Student: The target is dihydroneopterin aldolase from Sulfurovum, and the design is a 64-residue minibinder.

Target sequence: MTVHIKELTIQTIIGILDFEREQEQNLIIDLEIDYDYVKNSFLNYADIVQEVTSHIKTKKYGLLEDAILELKDFLISKYPQIKTLYIKLTKPDIFENCHISLSKTWNF

Starting binder sequence: GLTPDERELRRILREINYLKRRHGPQSPEVRRLRHQAYRVGFRIARARRAARRAASGESAAANQ

Modelled complex:
């Protein structure tokens, strides 16, 4: 079973530039989560959306690399049934004519 | 004291805060100002890096 969370858009502190540490900007989060569905053992995607949002806003990451790696550890710690995890983080506000994103996939 | 670019960045960030409450953080006006903030911010970062290199280069030149 795969949960797709697409274009989860939040306001957060993200980035290493001095002004990025003081001013929230848009961050777009895409997740794909493969898990083994067994009776009475589902992934609550509403909880995941809220937990991911709160985690990122609280941690105020600098590098997208660190945000991705630590978000992975956070999710697999809370949801041990996850088999495959894809995370993409996009900063849409840097350039007028492109969006910058990083992504990674894990198999557990 | 602030450099002219640092003063300009402060003005842009204040305007972003004002406009995002009126029009929303994803509005074209706010996004346009964020692009401007990044252009000025990259210029400031380059200038600071060049100043650090000049200070190090002066030390290295003295050792020649």

How does the binder sit?

Tutor: Its first helix lays Leu9, Leu13 and Ile16 across target Phe19 and Gln23, and Pro25 in the following loop meets target Gln11 and Asn26. From its second helix, Arg31 and Arg34 form salt bridges with target Asp93, and Arg48 with target Asp18. Between them, binder His35, Tyr38 and Phe42 cover a patch that includes target Leu17, Phe19, Ile94 and Phe95. These structures and all the outcomes are predictions, with no measured affinities behind them. Each candidate is compared with the baseline, the best design so far.

Student: Binder Phe42 rests against target Leu17, Ile94 and Phe95. Where does Phe42→Ile land relative to the baseline?

Tutor: Below it in predicted binding, and without a reliable bound arrangement. Isoleucine is still hydrophobic, but it probably cannot span this patch as the broad ring does.

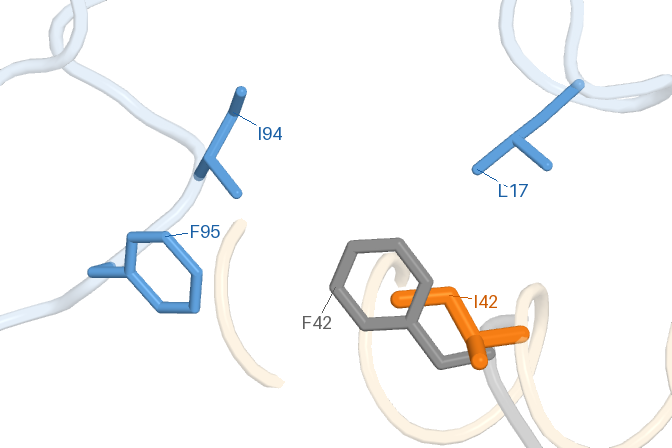
Phe42→Ile beside target Leu17, Ile94 and Phe95, with the old side chain gray, the new one orange and target residues blue. Here and below, any dashes link polar atoms that lie close in one sampled model; a bond that most other predictions lack is treated as absent in the text.

Student: Binder Tyr38 touches target Leu17, Phe19, Asp93 and Ile94, and hydrogen-bonds to Glu20 and Gln25. Does Tyr38→Val leave binding unchanged?

Tutor: No, predicted binding goes down sharply, and the binder's placement becomes uncertain. Valine has neither the ring nor the hydroxyl, so it likely gives up packing and hydrogen bonding together.

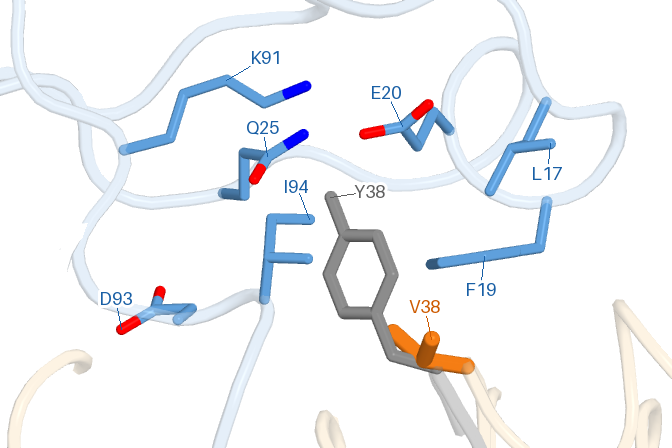
Tyr38→Val among target Leu17, Phe19, Glu20, Gln25 and Ile94.

Student: Binder His35 lies against target Asp93, Phe95 and Glu96. Is it true that His35→Val would leave binding unaffected?

Tutor: No, binding is expected to rise, and Val35 joins the baseline. Valine keeps the contacts with target Phe95 and Glu96, while binder Arg31 gains hydrogen bonds to their backbone. A compact side chain may let this target loop settle closer to the helix.

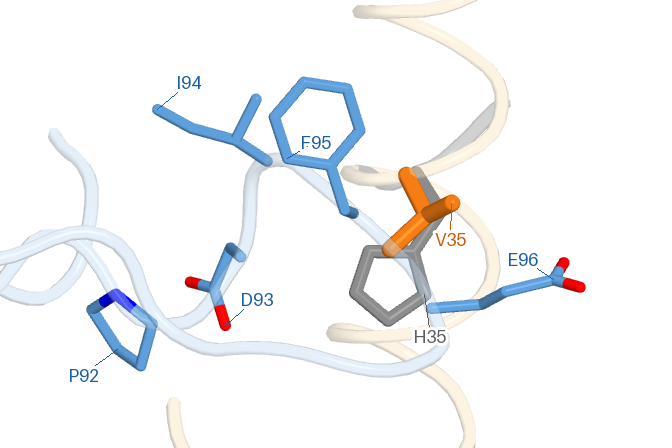
His35→Val beside the target loop from Pro92 to Glu96.

Student: In this baseline, Asn17 on the binder's first helix hydrogen-bonds to target Gln23. Is the Asn17→His candidate a better binder?

Tutor: No, it is predicted to be much poorer, with no dependable fit. In these surroundings, the bulkier histidine may be unable to reproduce the amide's hydrogen bond.

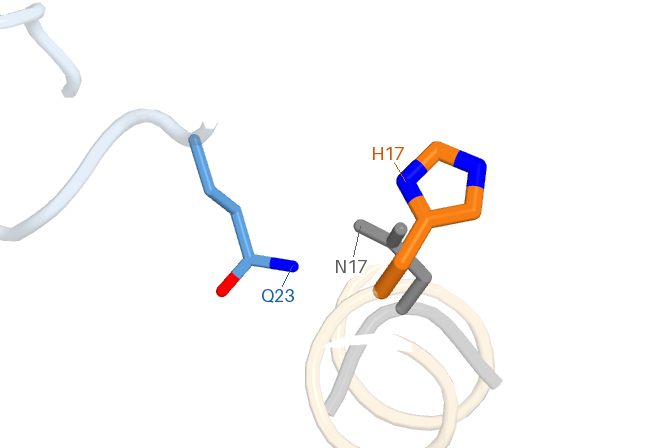
Asn17→His near target Gln23, laid onto the earlier design's pose.

Student: Binder Arg31 pairs with target Asp93 and hydrogen-bonds to the backbone of target Pro92, Phe95 and Glu96. Is binding preserved, improved or reduced following Arg31→Tyr?

Tutor: Greatly reduced in the prediction, which yields no convincing complex. Arginine offers a positive charge and several hydrogen-bond donors to this acidic loop, and tyrosine's lone hydroxyl probably cannot replace them.

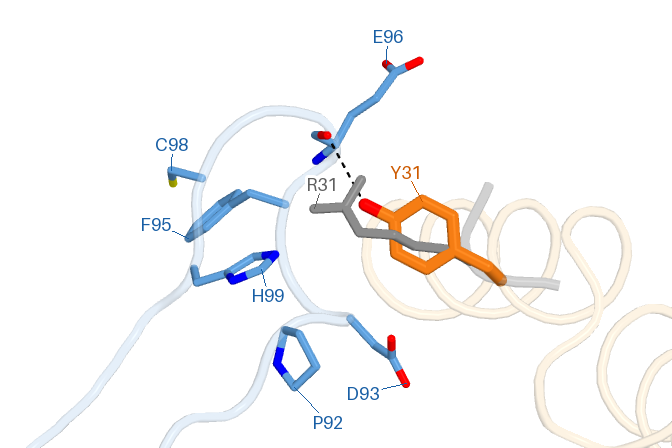
Arg31→Tyr with target Pro92, Asp93, Phe95 and Glu96.

Student: Binder Val35 contacts target Phe95 and Glu96, while binder Ala37 only grazes target Phe19. Would you classify Val35→Tyr with Ala37→Ile as affinity-enhancing, affinity-reducing or neutral?

Tutor: Strongly affinity-reducing, as computed, and the docking is unresolved. Both substitutions add bulk and might hold the second helix away from the target, but their effects cannot be separated.

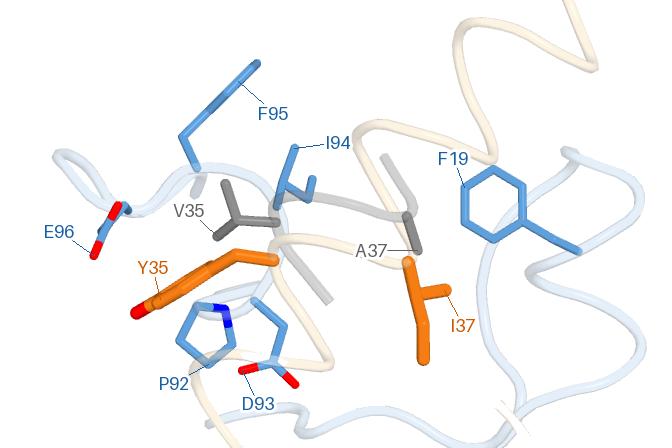
Val35→Tyr and Ala37→Ile with target Phe19 and the loop from Pro92 to Glu96.

Student: Binder Arg34 pairs with target Asp93, leans on Gln25 and hydrogen-bonds to the Glu24 backbone. Binder Asn17 bonds to target Gln23. Where does Asn17→Glu with Arg34→Glu land?

Tutor: Far below the baseline in predicted binding, with no trustworthy placement. The added negative charges face an already acidic surface, so repulsion is plausible, particularly near target Asp93. Either substitution could contribute.

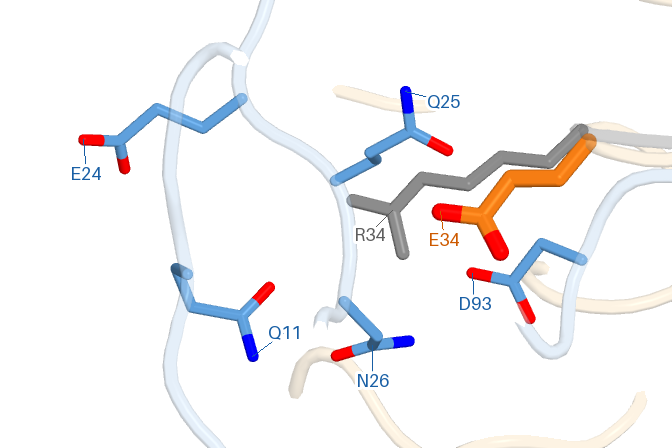
Arg34→Glu near target Glu24, Gln25 and Asp93, laid onto the earlier design's pose.

Student: Binder Lys20 just brushes target Gln23. Does Lys20→Arg leave binding unchanged when combined with Arg34→Leu, which removes a partner of target Asp93?

Tutor: No, modelled binding falls steeply, and no clear binding mode emerges. Leucine may offer too little surface to repay the lost polar interactions, although the substitution at binder position 20 could also matter.

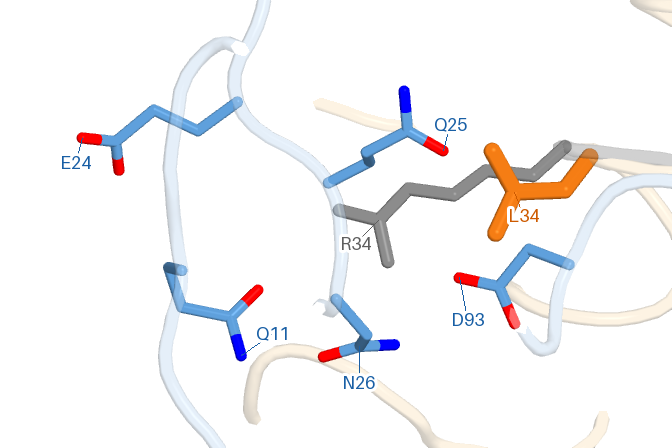
Arg34→Leu near target Glu24, Gln25 and Asp93, laid onto the earlier design's pose.

Student: Binder Tyr38 now hydrogen-bonds to target Lys91 as well as Glu20 and Gln25, with its ring still packed. Is it true that Tyr38→Arg would leave binding unaffected?

Tutor: No, it is expected to drop a long way, leaving the bound structure in doubt. Despite the acidic neighbours, this site seems to need a flat ring against target Phe19 and Ile94. Target Lys91 might also repel arginine.

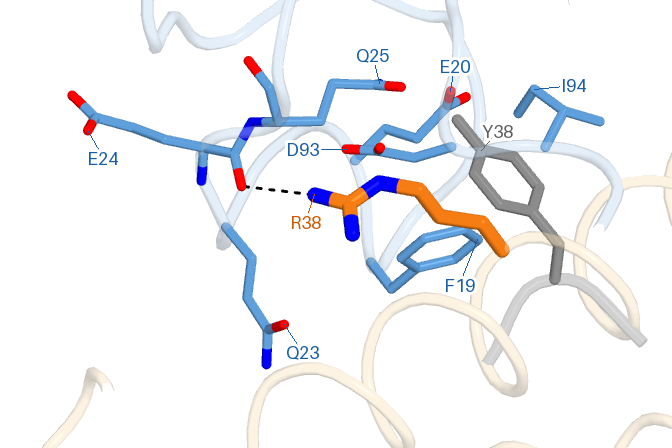
Tyr38→Arg among target Phe19, Glu20, Gln25, Asp93 and Ile94.

Student: Farther along the second helix, binder Arg48 forms a salt bridge with target Asp18. Is the Arg48→Lys version a better binder?

Tutor: No, they are predicted to be on par, so Arg48 stays. Lysine makes the same salt bridge, suggesting that either long, positive side chain serves here.

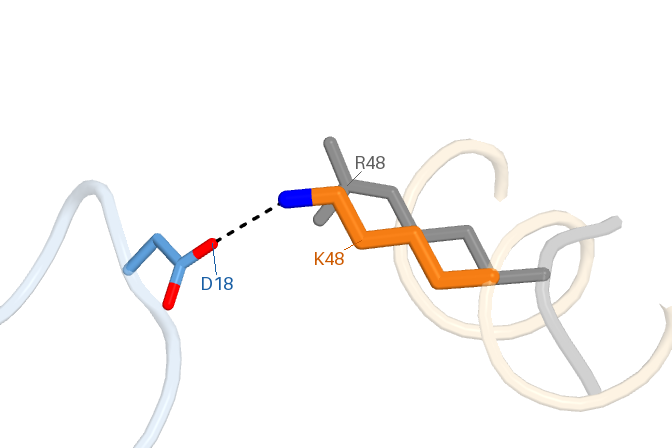
Arg48→Lys beside target Asp18.

Student: Take binder Tyr38, lodged by target Phe19, Glu20 and Ile94, and binder Arg48, paired with target Asp18. Is binding preserved, improved or reduced following Tyr38→Lys with Arg48→Tyr?

Tutor: Heavily reduced, according to the prediction, with no credible arrangement to inspect. Losing Tyr38 could be enough, given its other replacements, but the charge facing target Asp18 disappears too.

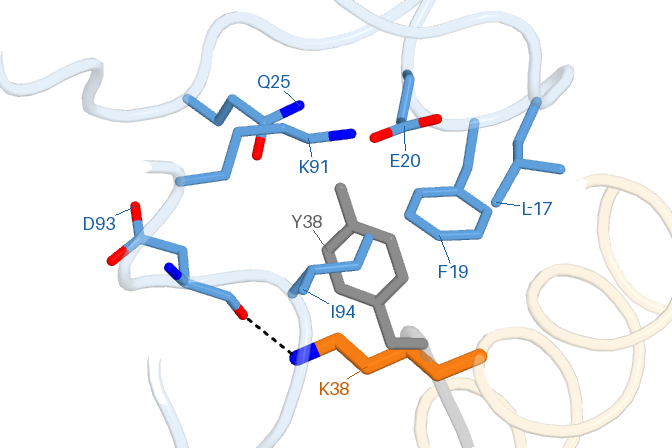
Tyr38→Lys among target Phe19, Glu20, Gln25, Lys91 and Ile94.

Student: Binder Arg34 contacts target Glu24, Gln25 and Asp93, and binder Val35 meets target Phe95 and Glu96. How would you classify the effect of Arg34→Ile with Val35→Phe on affinity?

Tutor: As strongly reducing computed affinity, without a settled pose. Isoleucine cannot make arginine's polar contacts, and phenylalanine may crowd the target loop. This pair cannot tell us which matters more.

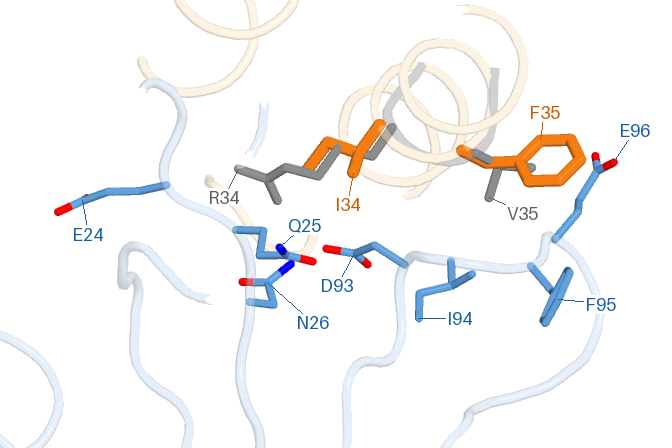
Arg34→Ile and Val35→Phe with target Glu24, Gln25, Asp93, Phe95 and Glu96.

Student: Binder Arg31 holds the target loop around Asp93, and binder Ala37 scarcely reaches target Phe19. Where does Arg31→Met with Ala37→Ile land?

Tutor: Far below the baseline, in a prediction too uncertain to show contacts. Methionine lacks arginine's charge and donors, which probably releases the loop. Ile37 may add a penalty of its own.

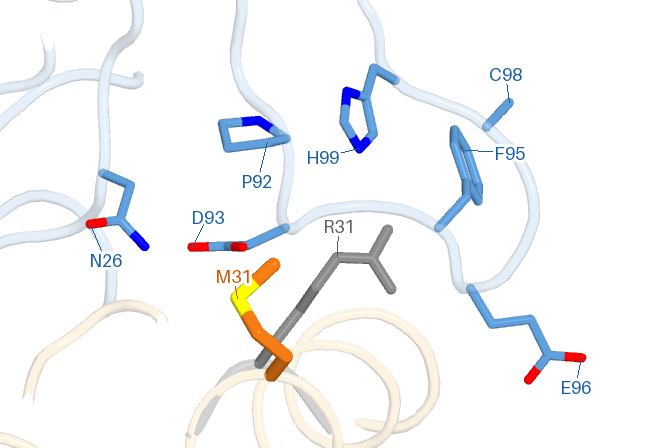
Arg31→Met near target Pro92, Asp93, Phe95 and Glu96, laid onto the earlier design's pose.

Student: Does Asn17→Ala, which removes the binder amide bonded to target Gln23, leave binding unchanged?

Tutor: No, expected binding goes down markedly, and the binder has no well-defined position. This baseline appears to depend on that hydrogen bond, perhaps to steady its first helix.

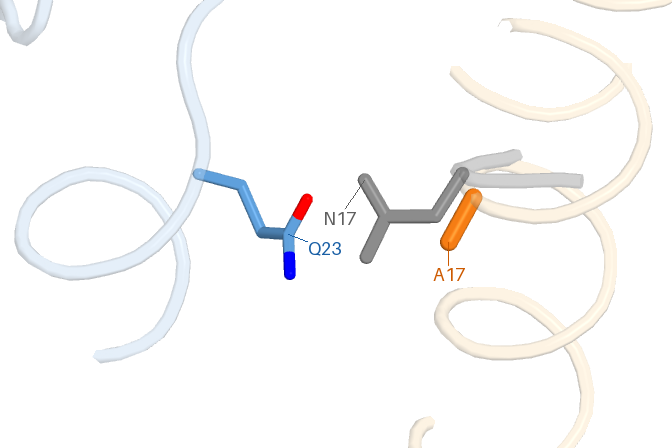
Asn17→Ala beside target Gln23.

Student: Binder Pro25 touches target Gln11 and makes a backbone hydrogen bond to target Asn26. Binder Phe42 covers target Leu17, Ile94 and Phe95. Is it true that Pro25→Phe with Phe42→Asn would leave binding unaffected?

Tutor: No, predicted binding drops greatly. Binder Phe25 spreads over target Gln11, Glu24, Gln25 and Asn26, and binder Ala37 settles on target Phe19, but the new Asn42 hardly reaches target Leu17. Binder Ile16 also loses target Gln23, and binder Arg34 its bond to target Glu24. Uncovering the hydrophobic patch plausibly outweighs the added contacts, though losing the rigid proline may also cost something.

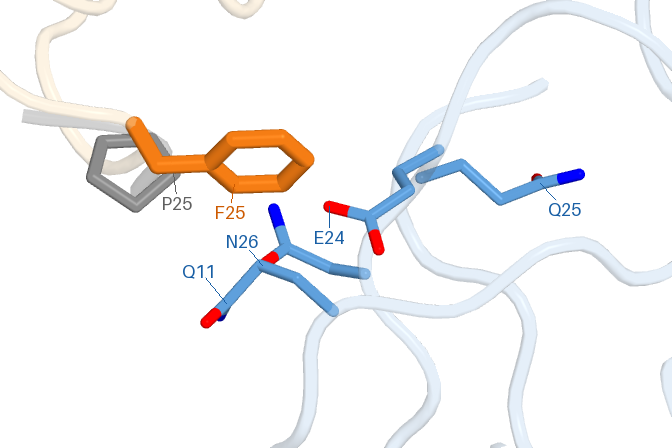
Pro25→Phe with target Gln11, Glu24, Gln25 and Asn26.

Student: Binder Ile16 rests on target Gln23, and Gln26 in the binder's loop on target Thr9. Does Ile16→Asn with Gln26→Asn make a better binder?

Tutor: No, a poorer one by prediction. Binder Asn16 only skims target Gln23. New hydrogen bonds join binder Asn26 to target Asn26 and binder Lys20 to the target Glu24 backbone, but binder Pro25 and Arg34 lose theirs to those same partners. The candidate seems merely to exchange hydrogen bonds while giving up packing.

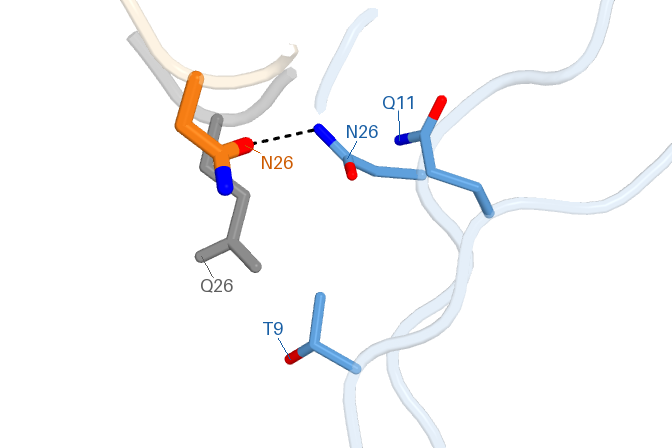
Binder Gln26→Asn with target Thr9, Gln11 and Asn26.

Student: Binder Leu13 lies on target Phe19 and Gln23, with a backbone hydrogen bond to the latter. Binder Arg34 still engages target Glu24, Gln25 and Asp93. Is binding preserved, improved or reduced following Leu13→Phe with Arg34→Trp?

Tutor: Improved, as modelled, and both substitutions enter the baseline. Binder Phe13 keeps the packing but loses the backbone bond. Binder Trp34 gives up the salt bridge and the bond to target Glu24, and lies against target Phe19, Gln23, Gln25 and Asp93. Elsewhere, binder Lys20 gains a hydrogen bond to target Gln11, binder Tyr38 shifts its packing from target Leu17 to Gln25, and binder Ile16 leaves target Gln23.

Tryptophan's broad ring may repay the lost polar contacts in a way that glutamate, leucine and isoleucine cannot. All these replacements come with a second substitution, however, so the credit belongs to the pair.

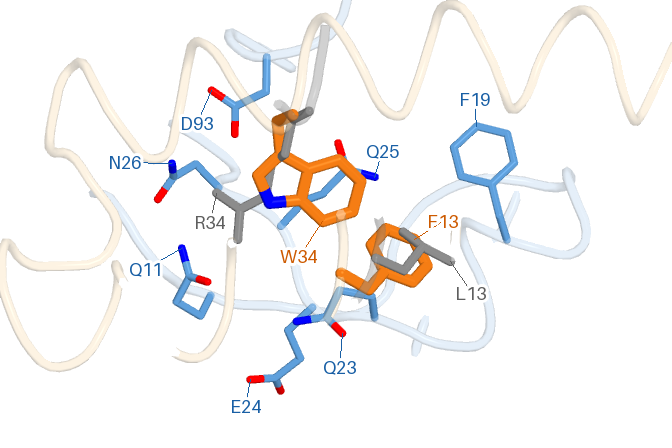
Leu13→Phe and Arg34→Trp with target Phe19, Gln23, Gln25 and Asp93.

Student: Binder Ala45 makes only glancing contact with target Leu17. Is Ala45→Glu affinity-enhancing, affinity-reducing or neutral?

Tutor: Neutral in the prediction, so Ala45 stays. The longer glutamate does pack against target Leu17, but a charged side chain on a hydrophobic one probably earns little.

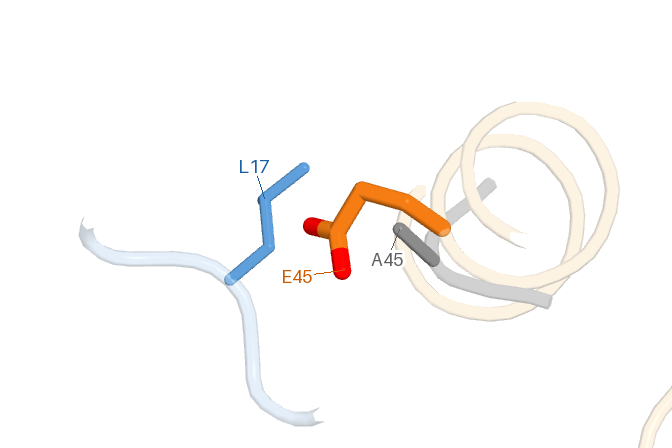
Ala45→Glu beside target Leu17.

Student: Binder Phe13 contacts target Phe19 and Gln23, and binder Asn17 hydrogen-bonds to that same glutamine. Where does Phe13→Met with Asn17→His land?

Tutor: Above the baseline in predicted binding, and both are kept. Binder Met13 retains the packing and restores the backbone bond to target Gln23, which binder His17 only brushes. Binder Lys20 moves its hydrogen bond from target Gln11 to Gln23. Binder Arg31 and Ala37 gain packing on target Asp93 and Phe19 respectively, while binder Gln26 leaves target Thr9.

Recall that Asn17→His alone sharply lowers predicted binding in the earlier baseline. With Met13 and Trp34 present, other contacts to target Gln23 may make the asparagine dispensable. That does not show that histidine itself helps.

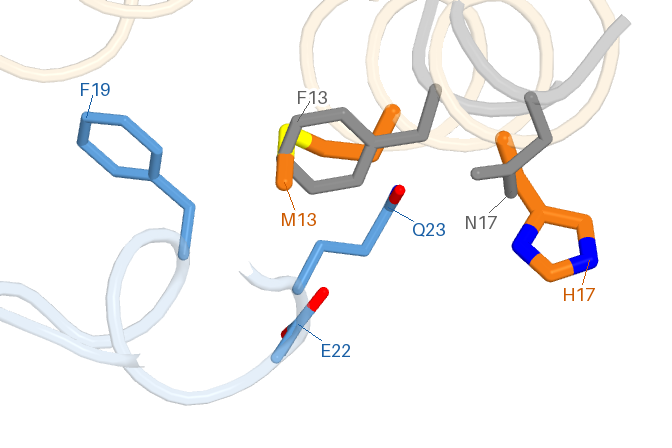
Phe13→Met and Asn17→His with target Phe19, Glu22 and Gln23.

Student: Which design comes out best overall?

Tutor: The one carrying Leu13→Met, Asn17→His, Arg34→Trp and His35→Val. It is predicted to bind far better than the start, and its interface is modelled with confidence.

Final binder sequence: GLTPDERELRRIMREIHYLKRRHGPQSPEVRRLWVQAYRVGFRIARARRAARRAASGESAAANQ

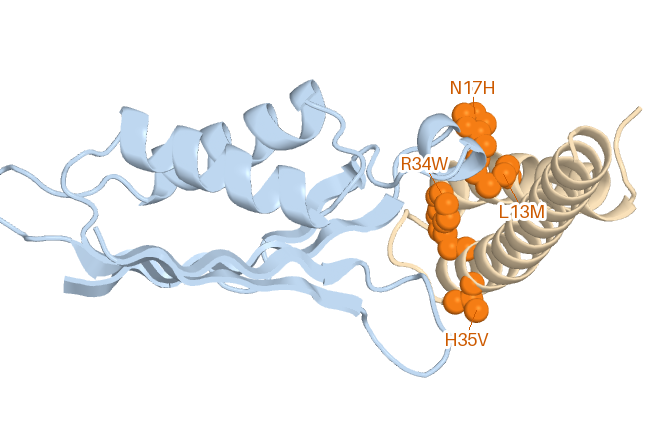
The whole final complex, with the target pale blue, the binder pale orange and side chains that differ from the start as orange spheres.

Student: What does this target want from a binder?

Tutor: The predictions favor an aromatic core on the binder's second helix. Tyr38 combines packing with hydrogen bonds to target Glu20, Gln25 and Lys91, Phe42 covers target Leu17, Ile94 and Phe95, and Trp34 spans target Phe19 to Asp93. Beside that core, they favor arginine at binder position 31 to grip the acidic loop, compact valine at 35, and either arginine or lysine at 48 facing target Asp18.

On the first helix, they favor hydrophobic residues at 9 and 13 against target Phe19, plus hydrogen bonding to target Gln23, supplied by binder Asn17 or, in the final design, by Lys20 and the Met13 backbone.

They disfavor removing the rings at binder positions 38 and 42 or the arginine at 31. Candidates with bulky rings at 35, isoleucine at 37, or acidic or aliphatic residues at 34 also fare poorly, though that evidence comes from paired substitutions. Position 17 cautions against judging a substitution apart from its neighbours.